The target is a DUF2442 domain-containing protein from Gammaproteobacteria. Its site spans strands, loops and neighbouring helices, mixing hydrophobic and acidic side chains.

Target sequence: MIKIIRIEPLEGKLLRLYFSDASHGDYDLQPLIARHTELVQPLTDDNYFKRCYLELGALCWPNGLELSPANIHRKLAERQLLRYEEKVA

Starting nanobody (VHH): QVQLVESGGGLVQPGGSLRLSCAASGFTLRSSNMTWVRQAPGKGPEWIAVIHRSGSTNPTDSTKGRFTISRDNAKNTLYLQMTSLKPEDTALYYCAKFDGPTGEYSYRGPGTQVTVSS

Modelled complex:
């Protein structure tokens, strides 16, 4: 099961996400924010956006918004945005 | 039909304690991420704490250590235990059910008023 193990905020609404399979990719939240729904509206504030955290490997925000790590990983892979690192034994 | 009904608010002195309840019907509480949110007059909504489906919790910094979110799955009821209350905690408190696919709270209650004043 793919999980996110580390979050690194970048510029704008971009998050570098490190996955349990030793891959990482830069996920752009702008398309989700542009949906203008109640749970994503706080993400327009940069201070709130940076308050994301991990819950059992899922990407979460304090208002209860939760994004699937497997879904994000698949989207990044389909767009060829994943980079793989050599695992340390 | 999904419904959320808050209770337990009232007038309390600074330093006091209250326990808020959110009775849920029409869905199983433990199957959703649940959040307490407050709104003070003239301010936007402020999340207080989330309890995840797993039972783990994440409180906001401003109330960390003073407010505790919990649930009773047998009674299908969400709680917010508040201690060391301050005047700035005065607000309408409501519970909300997360709807992951839409990015919206799928339901929220009408709220219960908490007023902290001497």
């Amino acid at each position: 099961m793919i999980k996110i193990i580390r979050i690194e905020p970048l510029e704008g609404k971009l998050l570098r996400l490190y996955f349990s399979d030793a891959s990482h990719g830069d996920y752009d939240l702008q398309p989700l924010i542009a949906r203008h729904t109640e749970l994503v509206q706080p993400l327009t504030d940069d201070n709130y956006f940076k308050r994301c955290y991990l819950e059992l490997g899922a990407l979460c925000w304090p208002n209860g918004l939760e994004l699937s790590p497997a879904n994000i990983h698949r989207k990044l892979a389909e767009r060829q945005l994943l980079r793989y690192e050599e695992k340390v034994a | 039909q999904v419904q959320l009904v808050e209770s337990g608010g009232g007038l309390v002195q600074p330093g006091g304690s209250l326990r808020l309840s959110c009775a849920a019907s029409g869905f199983t509480l433990r199957s959703s991420n649940m959040t307490w949110v407050r709104q003070a007059p003239g301010k936007g909504p402020e999340w207080i704490a989330v309890i995840h489906r797993s039972g783990s919790t994440n409180p906001t910094d401003s109330t960390k250590g003073r407010f505790t979110i919990s649930r009773d799955n047998a009674k299908n009821t969400l709680y917010l235990q508040m201690t060391s209350l301050k005047p700035e905690d005065t607000a309408l408190y409501y519970c909300a059910k997360f709807d992951g696919p839409t990015g919206e709270y799928s339901y929220r209650g009408p709220g219960t008023q908490v007023t902290v004043s001497s």

Numbering is sequential along each chain. Initially, the binder's CDR2 meets target Tyr53, Glu55 and Glu66, its CDR3 lies against target Thr37, Leu39 and Leu65, and its Trp47 and Val50 cover the target loop from Pro62 to Gly64. All structures and binding effects here are computed predictions, not measurements. Each variant is made from, and compared with, the incumbent, the best design so far.

## Variant 1: G103N

G103N is predicted to bind about as well as the incumbent. In CDR3, Gly103 only grazes target Thr37, Leu39 and Leu65. Asparagine rests against Leu65 without apparent benefit, so glycine stays.

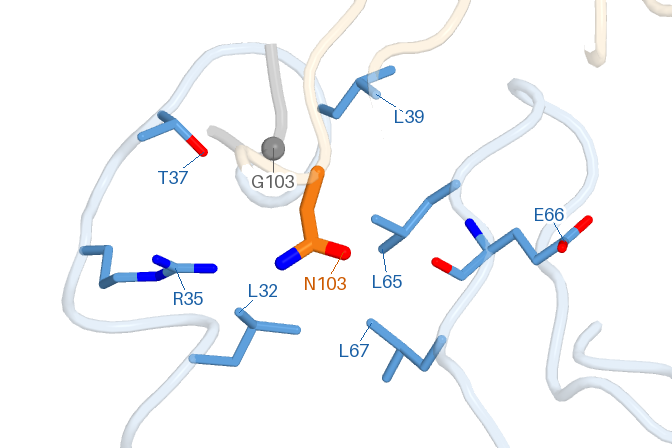
G103N near target Thr37, Leu39 and Leu65, with the old residue gray, the new one orange and target residues blue. The close-ups each come from a single predicted structure, whose polar contacts are dashed; the text counts only contacts that most of the models share.

## Variant 2: F98L

With F98L, computed affinity roughly matches the incumbent's. Phe98 in CDR3 covers target Leu39, Gly64, Leu65 and Glu66. Leucine keeps only Leu39 and Gly64, suggesting that the full ring is dispensable. The incumbent stands.

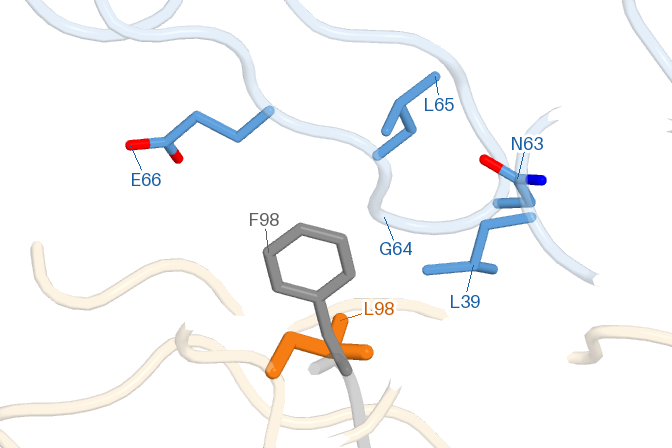
F98L beside target Leu39, Gly64, Leu65 and Glu66.

## Variant 3: N33R

Upon N33R, the complex is predicted to form less readily. Asn33 in CDR1 hydrogen-bonds to target Glu66, whereas the arginine variant cannot be placed reliably. Arginine may be too long here despite its complementary charge, and asparagine stays.

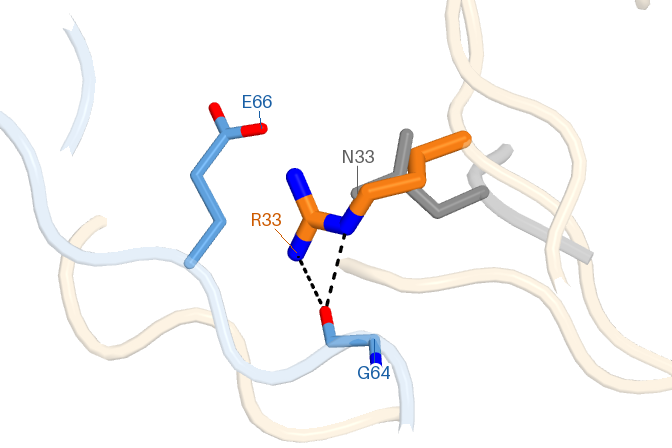
N33R near target Gly64 and Glu66.

## Variant 4: R53S

For predicted binding, R53S is about neutral. Arg53 in CDR2 forms a salt bridge with target Glu66, while serine makes no lasting contact. The bridge may barely repay the cost of desolvating its charges. Arginine is retained.

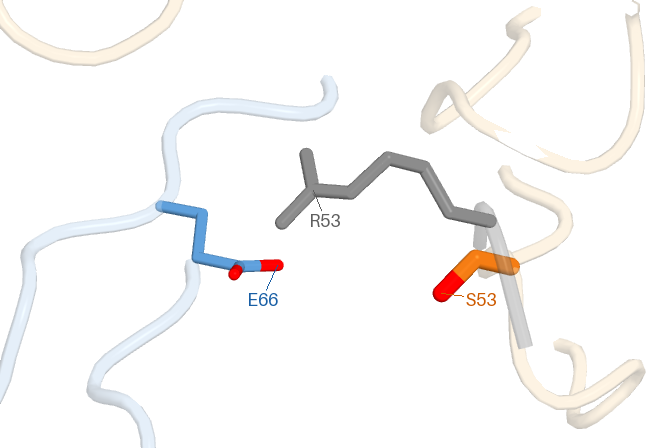
R53S near target Glu66.

## Variant 5: Y105F

The modelled interface after Y105F is plausibly as stable as before. Tyr105 in CDR3 leans on target Leu39 and hydrogen-bonds to the Asn63 backbone. Phenylalanine loses that bond and only brushes target Glu38 and Leu39, so the hydroxyl seems to add little. Tyrosine remains.

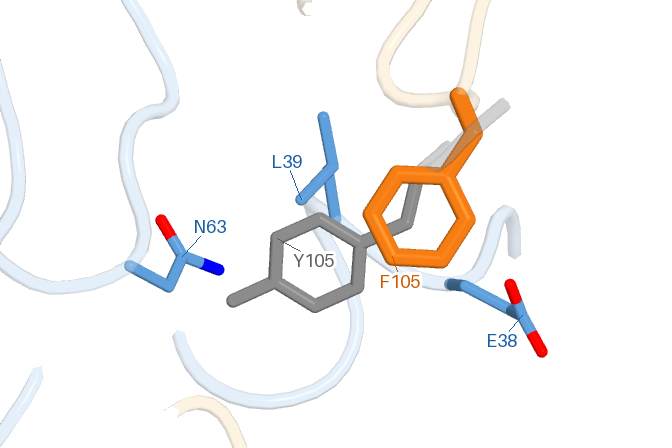
Y105F beside target Glu38, Leu39 and Asn63.

## Variant 6: N58Y

There is reason to expect that N58Y strengthens binding. Asn58 in CDR2 touches and hydrogen-bonds to target Tyr53. Tyrosine lies against both Tyr53 and Glu55 of the target and bonds to the latter, so a broad ring with a polar tip probably suits this strand.

Binder His52 also shifts, exchanging target Tyr53 and Cys60 for contact with Leu56 and a hydrogen bond to Glu66. N58Y is carried forward.

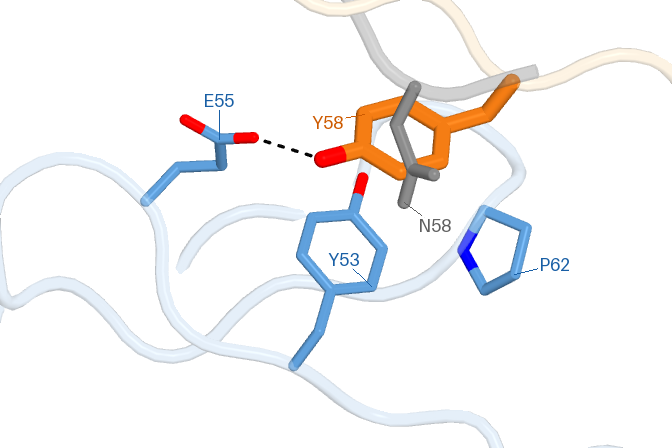
N58Y beside target Tyr53, Glu55 and Pro62.

## Variant 7: E104R

Versus the incumbent, E104R is predicted to be a far weaker binder. Glu104 in CDR3 sits against target Thr37, and with arginine no dependable binding mode emerges. Charge reversal or bulk may be responsible, though that contact alone does not explain the loss. Glutamate stays.

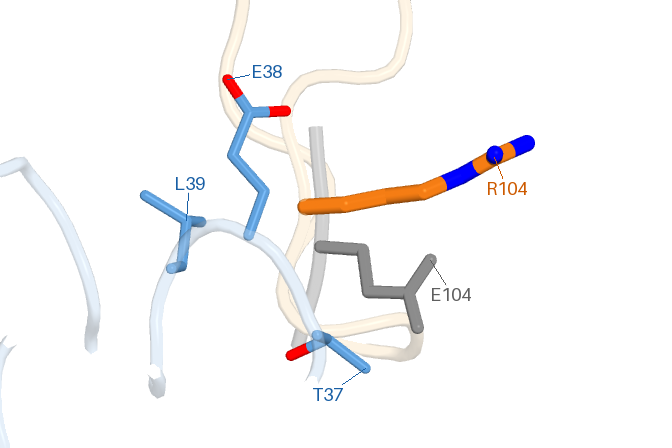
E104R near target Thr37, Glu38 and Leu39.

## Variant 8: V50M

With V50M, computed affinity rises greatly. Val50 in CDR2 touches target Asn63 and Gly64, and methionine reaches Pro62 too. Its longer, flexible, nonpolar side chain probably fills the space against this loop better.

Among other shifts, binder Thr35 gains a hydrogen bond to the target's Asn63 backbone, while binder Tyr58 loses its packing against target Glu55. This variant becomes the incumbent.

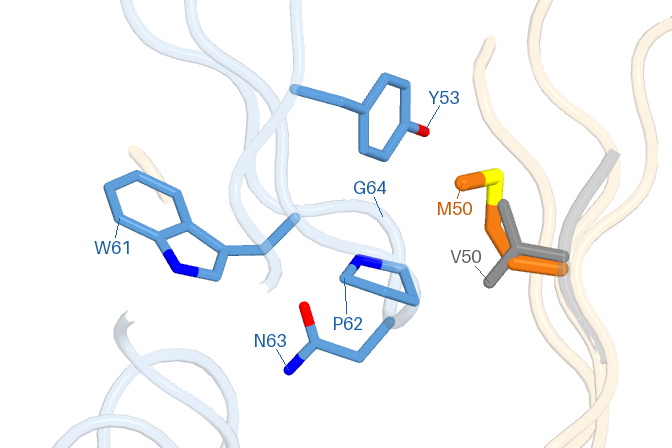
V50M beside target Pro62, Asn63 and Gly64.

## Variant 9: S56D

Upon S56D, the complex is expected to form about as readily. Ser56 in CDR2 hydrogen-bonds to target Glu55, whereas aspartate puts a like charge against it. A new salt bridge between binder Glu104 and target Arg35 may offset the repulsion. Serine is kept.

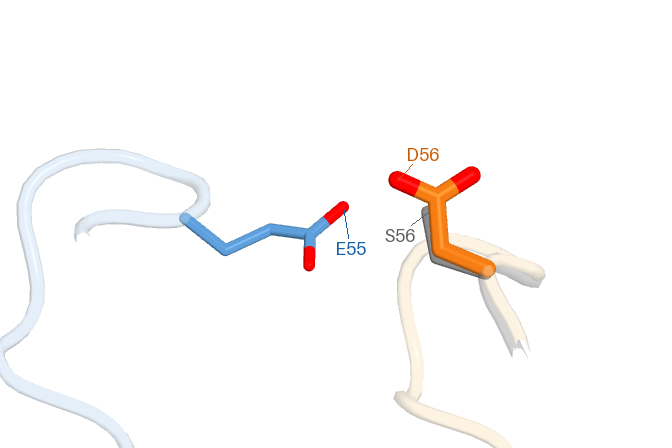
S56D beside target Glu55.

## Variant 10: R53E

For predicted binding, R53E is severely detrimental. The salt bridge to target Glu66 gives way to neighbouring negative charges, and binder His52 and Ser54 lose contact with target Leu56. Since serine was tolerated earlier, repulsion is a likelier cause than the missing bridge. Arginine stays.

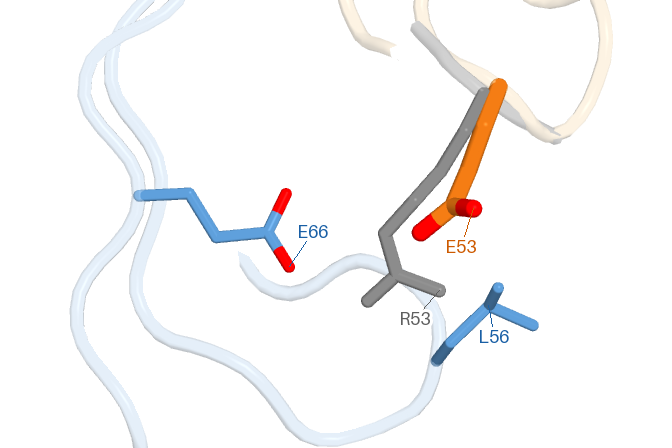
R53E near target Leu56 and Glu66.

## Variant 11: R53H and Y58L

After R53H with Y58L, the modelled interface is much less stable. In the incumbent, Arg53 pairs with target Glu66, and Tyr58 engages target Tyr53, Glu55 and Pro62. The variant has no trustworthy placement and is dropped. The tolerance of R53S casts suspicion on Y58L, but neither replacement is isolated.

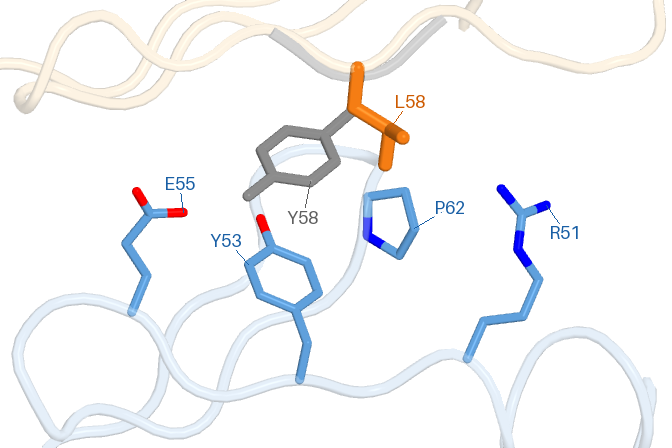
Y58L, laid onto the earlier design's pose, near target Tyr53, Glu55 and Pro62.

## Variant 12: T35A and Y105V

T35A with Y105V is expected to weaken binding greatly. Thr35 in CDR1 and Tyr105 in CDR3 both hydrogen-bond to the target's Asn63 backbone, and the ring also meets target Glu38 and Leu39. Neither new side chain can make such a bond, and the variant's position is uncertain. The pair is rejected, with the blame unresolved.

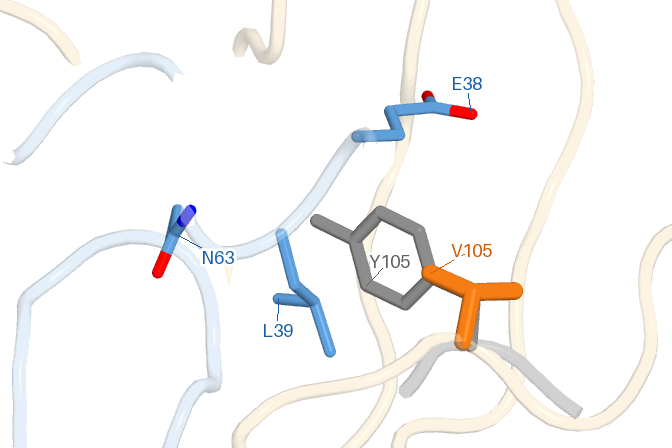
Y105V, superimposed on the earlier design's pose, near target Glu38, Leu39 and Asn63.

## Variant 13: Y58P

Y58P is predicted to bind far more weakly than the incumbent. Proline still touches target Tyr53 but loses Pro62 and the hydrogen bond to Glu55, while binder Thr35 loses its bond to target Asn63. Proline may also distort the local backbone. Tyrosine stays.

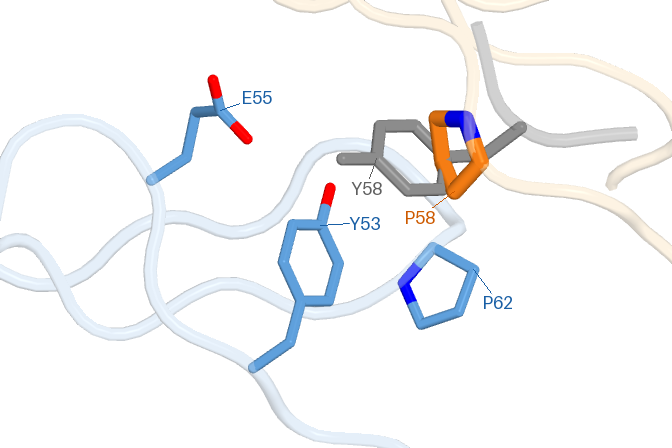
Y58P beside target Tyr53, Glu55 and Pro62.

## Variant 14: G103F

With G103F, computed affinity is about unchanged. Where glycine skims the surface, phenylalanine settles against target Leu32, Arg35, Leu65 and Leu67. The contacts do not explain why this largely hydrophobic addition earns nothing. Glycine remains.

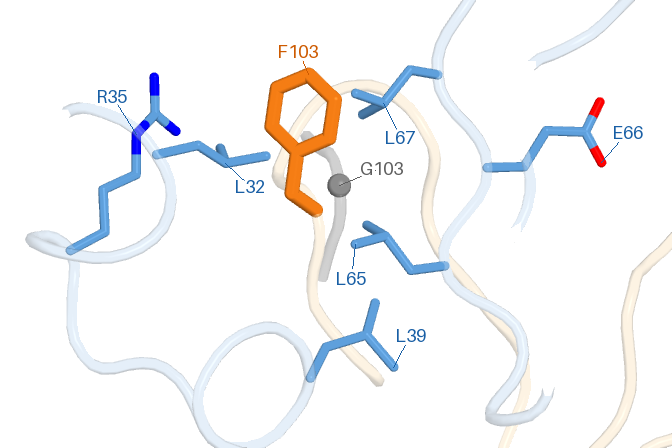
G103F among target Leu32, Arg35, Leu65 and Leu67.

## Variant 15: F98R

Upon F98R, the complex is predicted to form far less readily. Phenylalanine covers a patch including target Leu39 and Leu65, while arginine yields no convincing arrangement. Burying a charge there is probably costly, and the replacement is discarded.

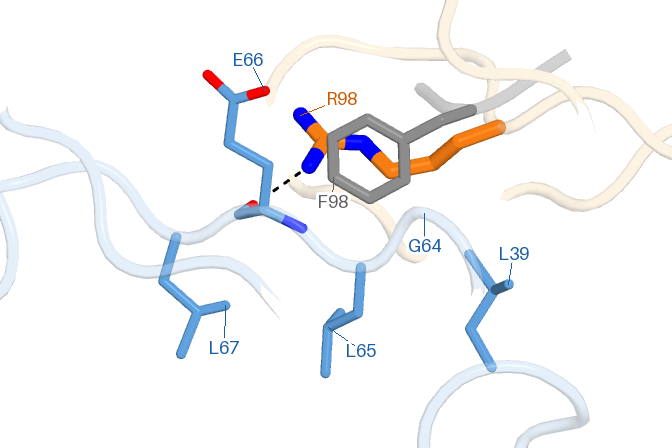
F98R near target Leu39, Gly64, Leu65 and Glu66.

## Variant 16: Y58W and E104T

For predicted binding, Y58W with E104T is strongly detrimental. Binder Tyr58 and Glu104 hydrogen-bond to target Glu55 and Thr37, respectively, and the variant cannot be positioned with confidence. Tryptophan may be too bulky, threonine too short, or both. Neither is kept.

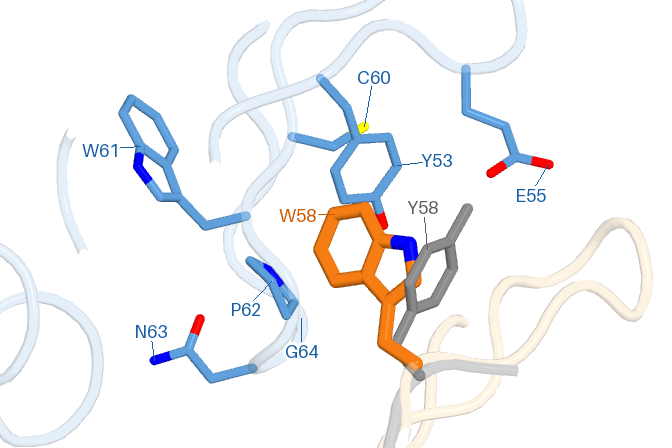
Y58W, laid onto the earlier design's pose, near target Tyr53, Glu55 and Pro62.

## Variant 17: M50V and T102D

After M50V with T102D, the modelled interface is far less stable. Valine keeps target Gly64 but gives up Pro62 and Asn63, and binder Asn33 and Thr35 lose their bonds to that loop's backbone. In CDR3, Thr102 only grazes target Arg35, whereas aspartate hydrogen-bonds to target Asn71 and pairs with Lys75.

Given variant 8, losing methionine is the likely cause, though aspartate's own effect is unknown. The incumbent stands.

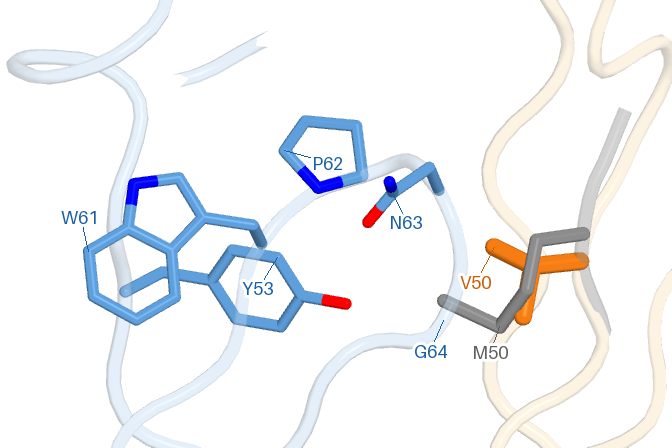
M50V beside target Pro62, Asn63 and Gly64.

## Variant 18: F98A and P101A

There is reason to expect that F98A with P101A strengthens binding. Of the ring's target contacts, Ala98 keeps only Leu39. Binder Pro101 has no persistent contact, but the Ala101 backbone hydrogen-bonds to target Arg35, and the binder's Gly103 backbone gains a bond to target Thr37.

Less bulk and more backbone freedom may let CDR3 settle closer, although neither replacement can be credited alone. Both are carried forward.

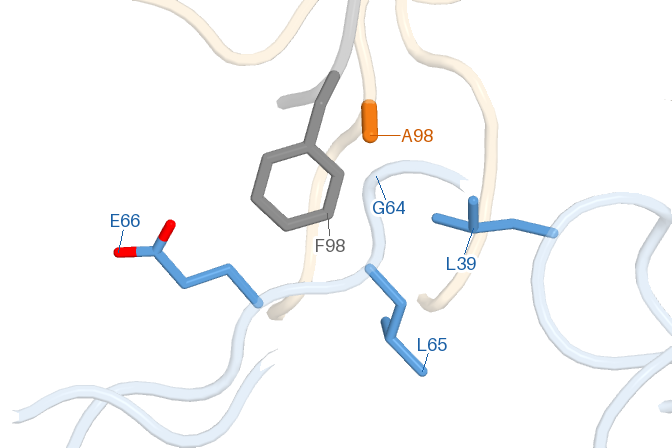
F98A near target Leu39, Gly64, Leu65 and Glu66.

## Variant 19: Y58V

Versus the incumbent, Y58V is predicted to be the weaker binder. Valine retains target Pro62 but loses Tyr53 and the hydrogen bond to Glu55, consistent with its short reach and lack of a hydroxyl. Tyrosine stays.

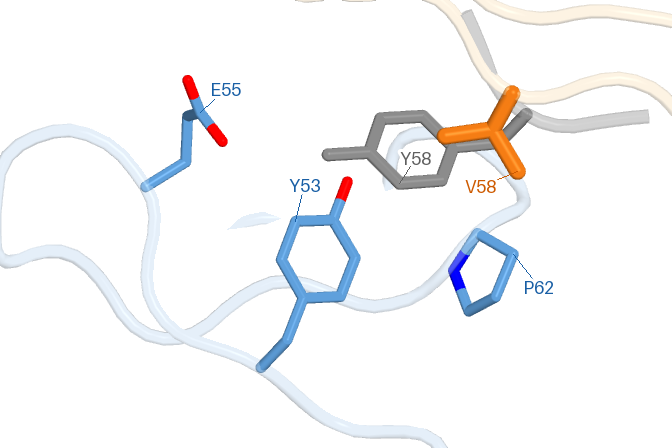
Y58V beside target Tyr53, Glu55 and Pro62.

## The resulting design

The overall best is variant 18, carrying V50M, N58Y, F98A and P101A. It is predicted to bind far better than the start, with a confidently modelled interface.

Final sequence: QVQLVESGGGLVQPGGSLRLSCAASGFTLRSSNMTWVRQAPGKGPEWIAMIHRSGSTYPTDSTKGRFTISRDNAKNTLYLQMTSLKPEDTALYYCAKADGATGEYSYRGPGTQVTVSS

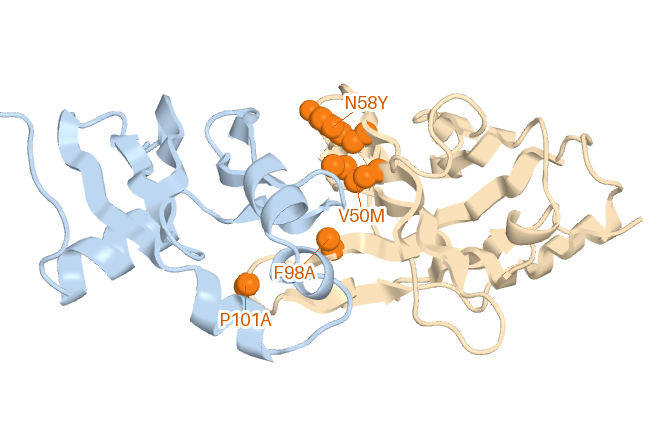
The whole final complex, with the target pale blue, the binder pale orange and side chains that differ from the start as orange spheres.

## What this target wants

The predictions favor methionine at binder position 50, against the target loop from Pro62 to Gly64, and tyrosine at 58, spanning target Tyr53, Glu55 and Pro62. Around them, binder Trp47 covers the same loop, Asn33 and Thr35 bond to its backbone, and polar CDR2 side chains meet target Glu55 and Glu66.

In CDR3, they favor alanines at 98 and 101 together, with the binder's backbone bonding to target Arg35 and Thr37. Glutamate at 104 and an aromatic ring at 105 look worth keeping, while the larger side chains tried at 103 add no clear benefit.

On the binder, the predictions argue against glutamate at 53, arginine at 33, 98 or 104, and shorter side chains such as valine at 50 or valine and proline at 58.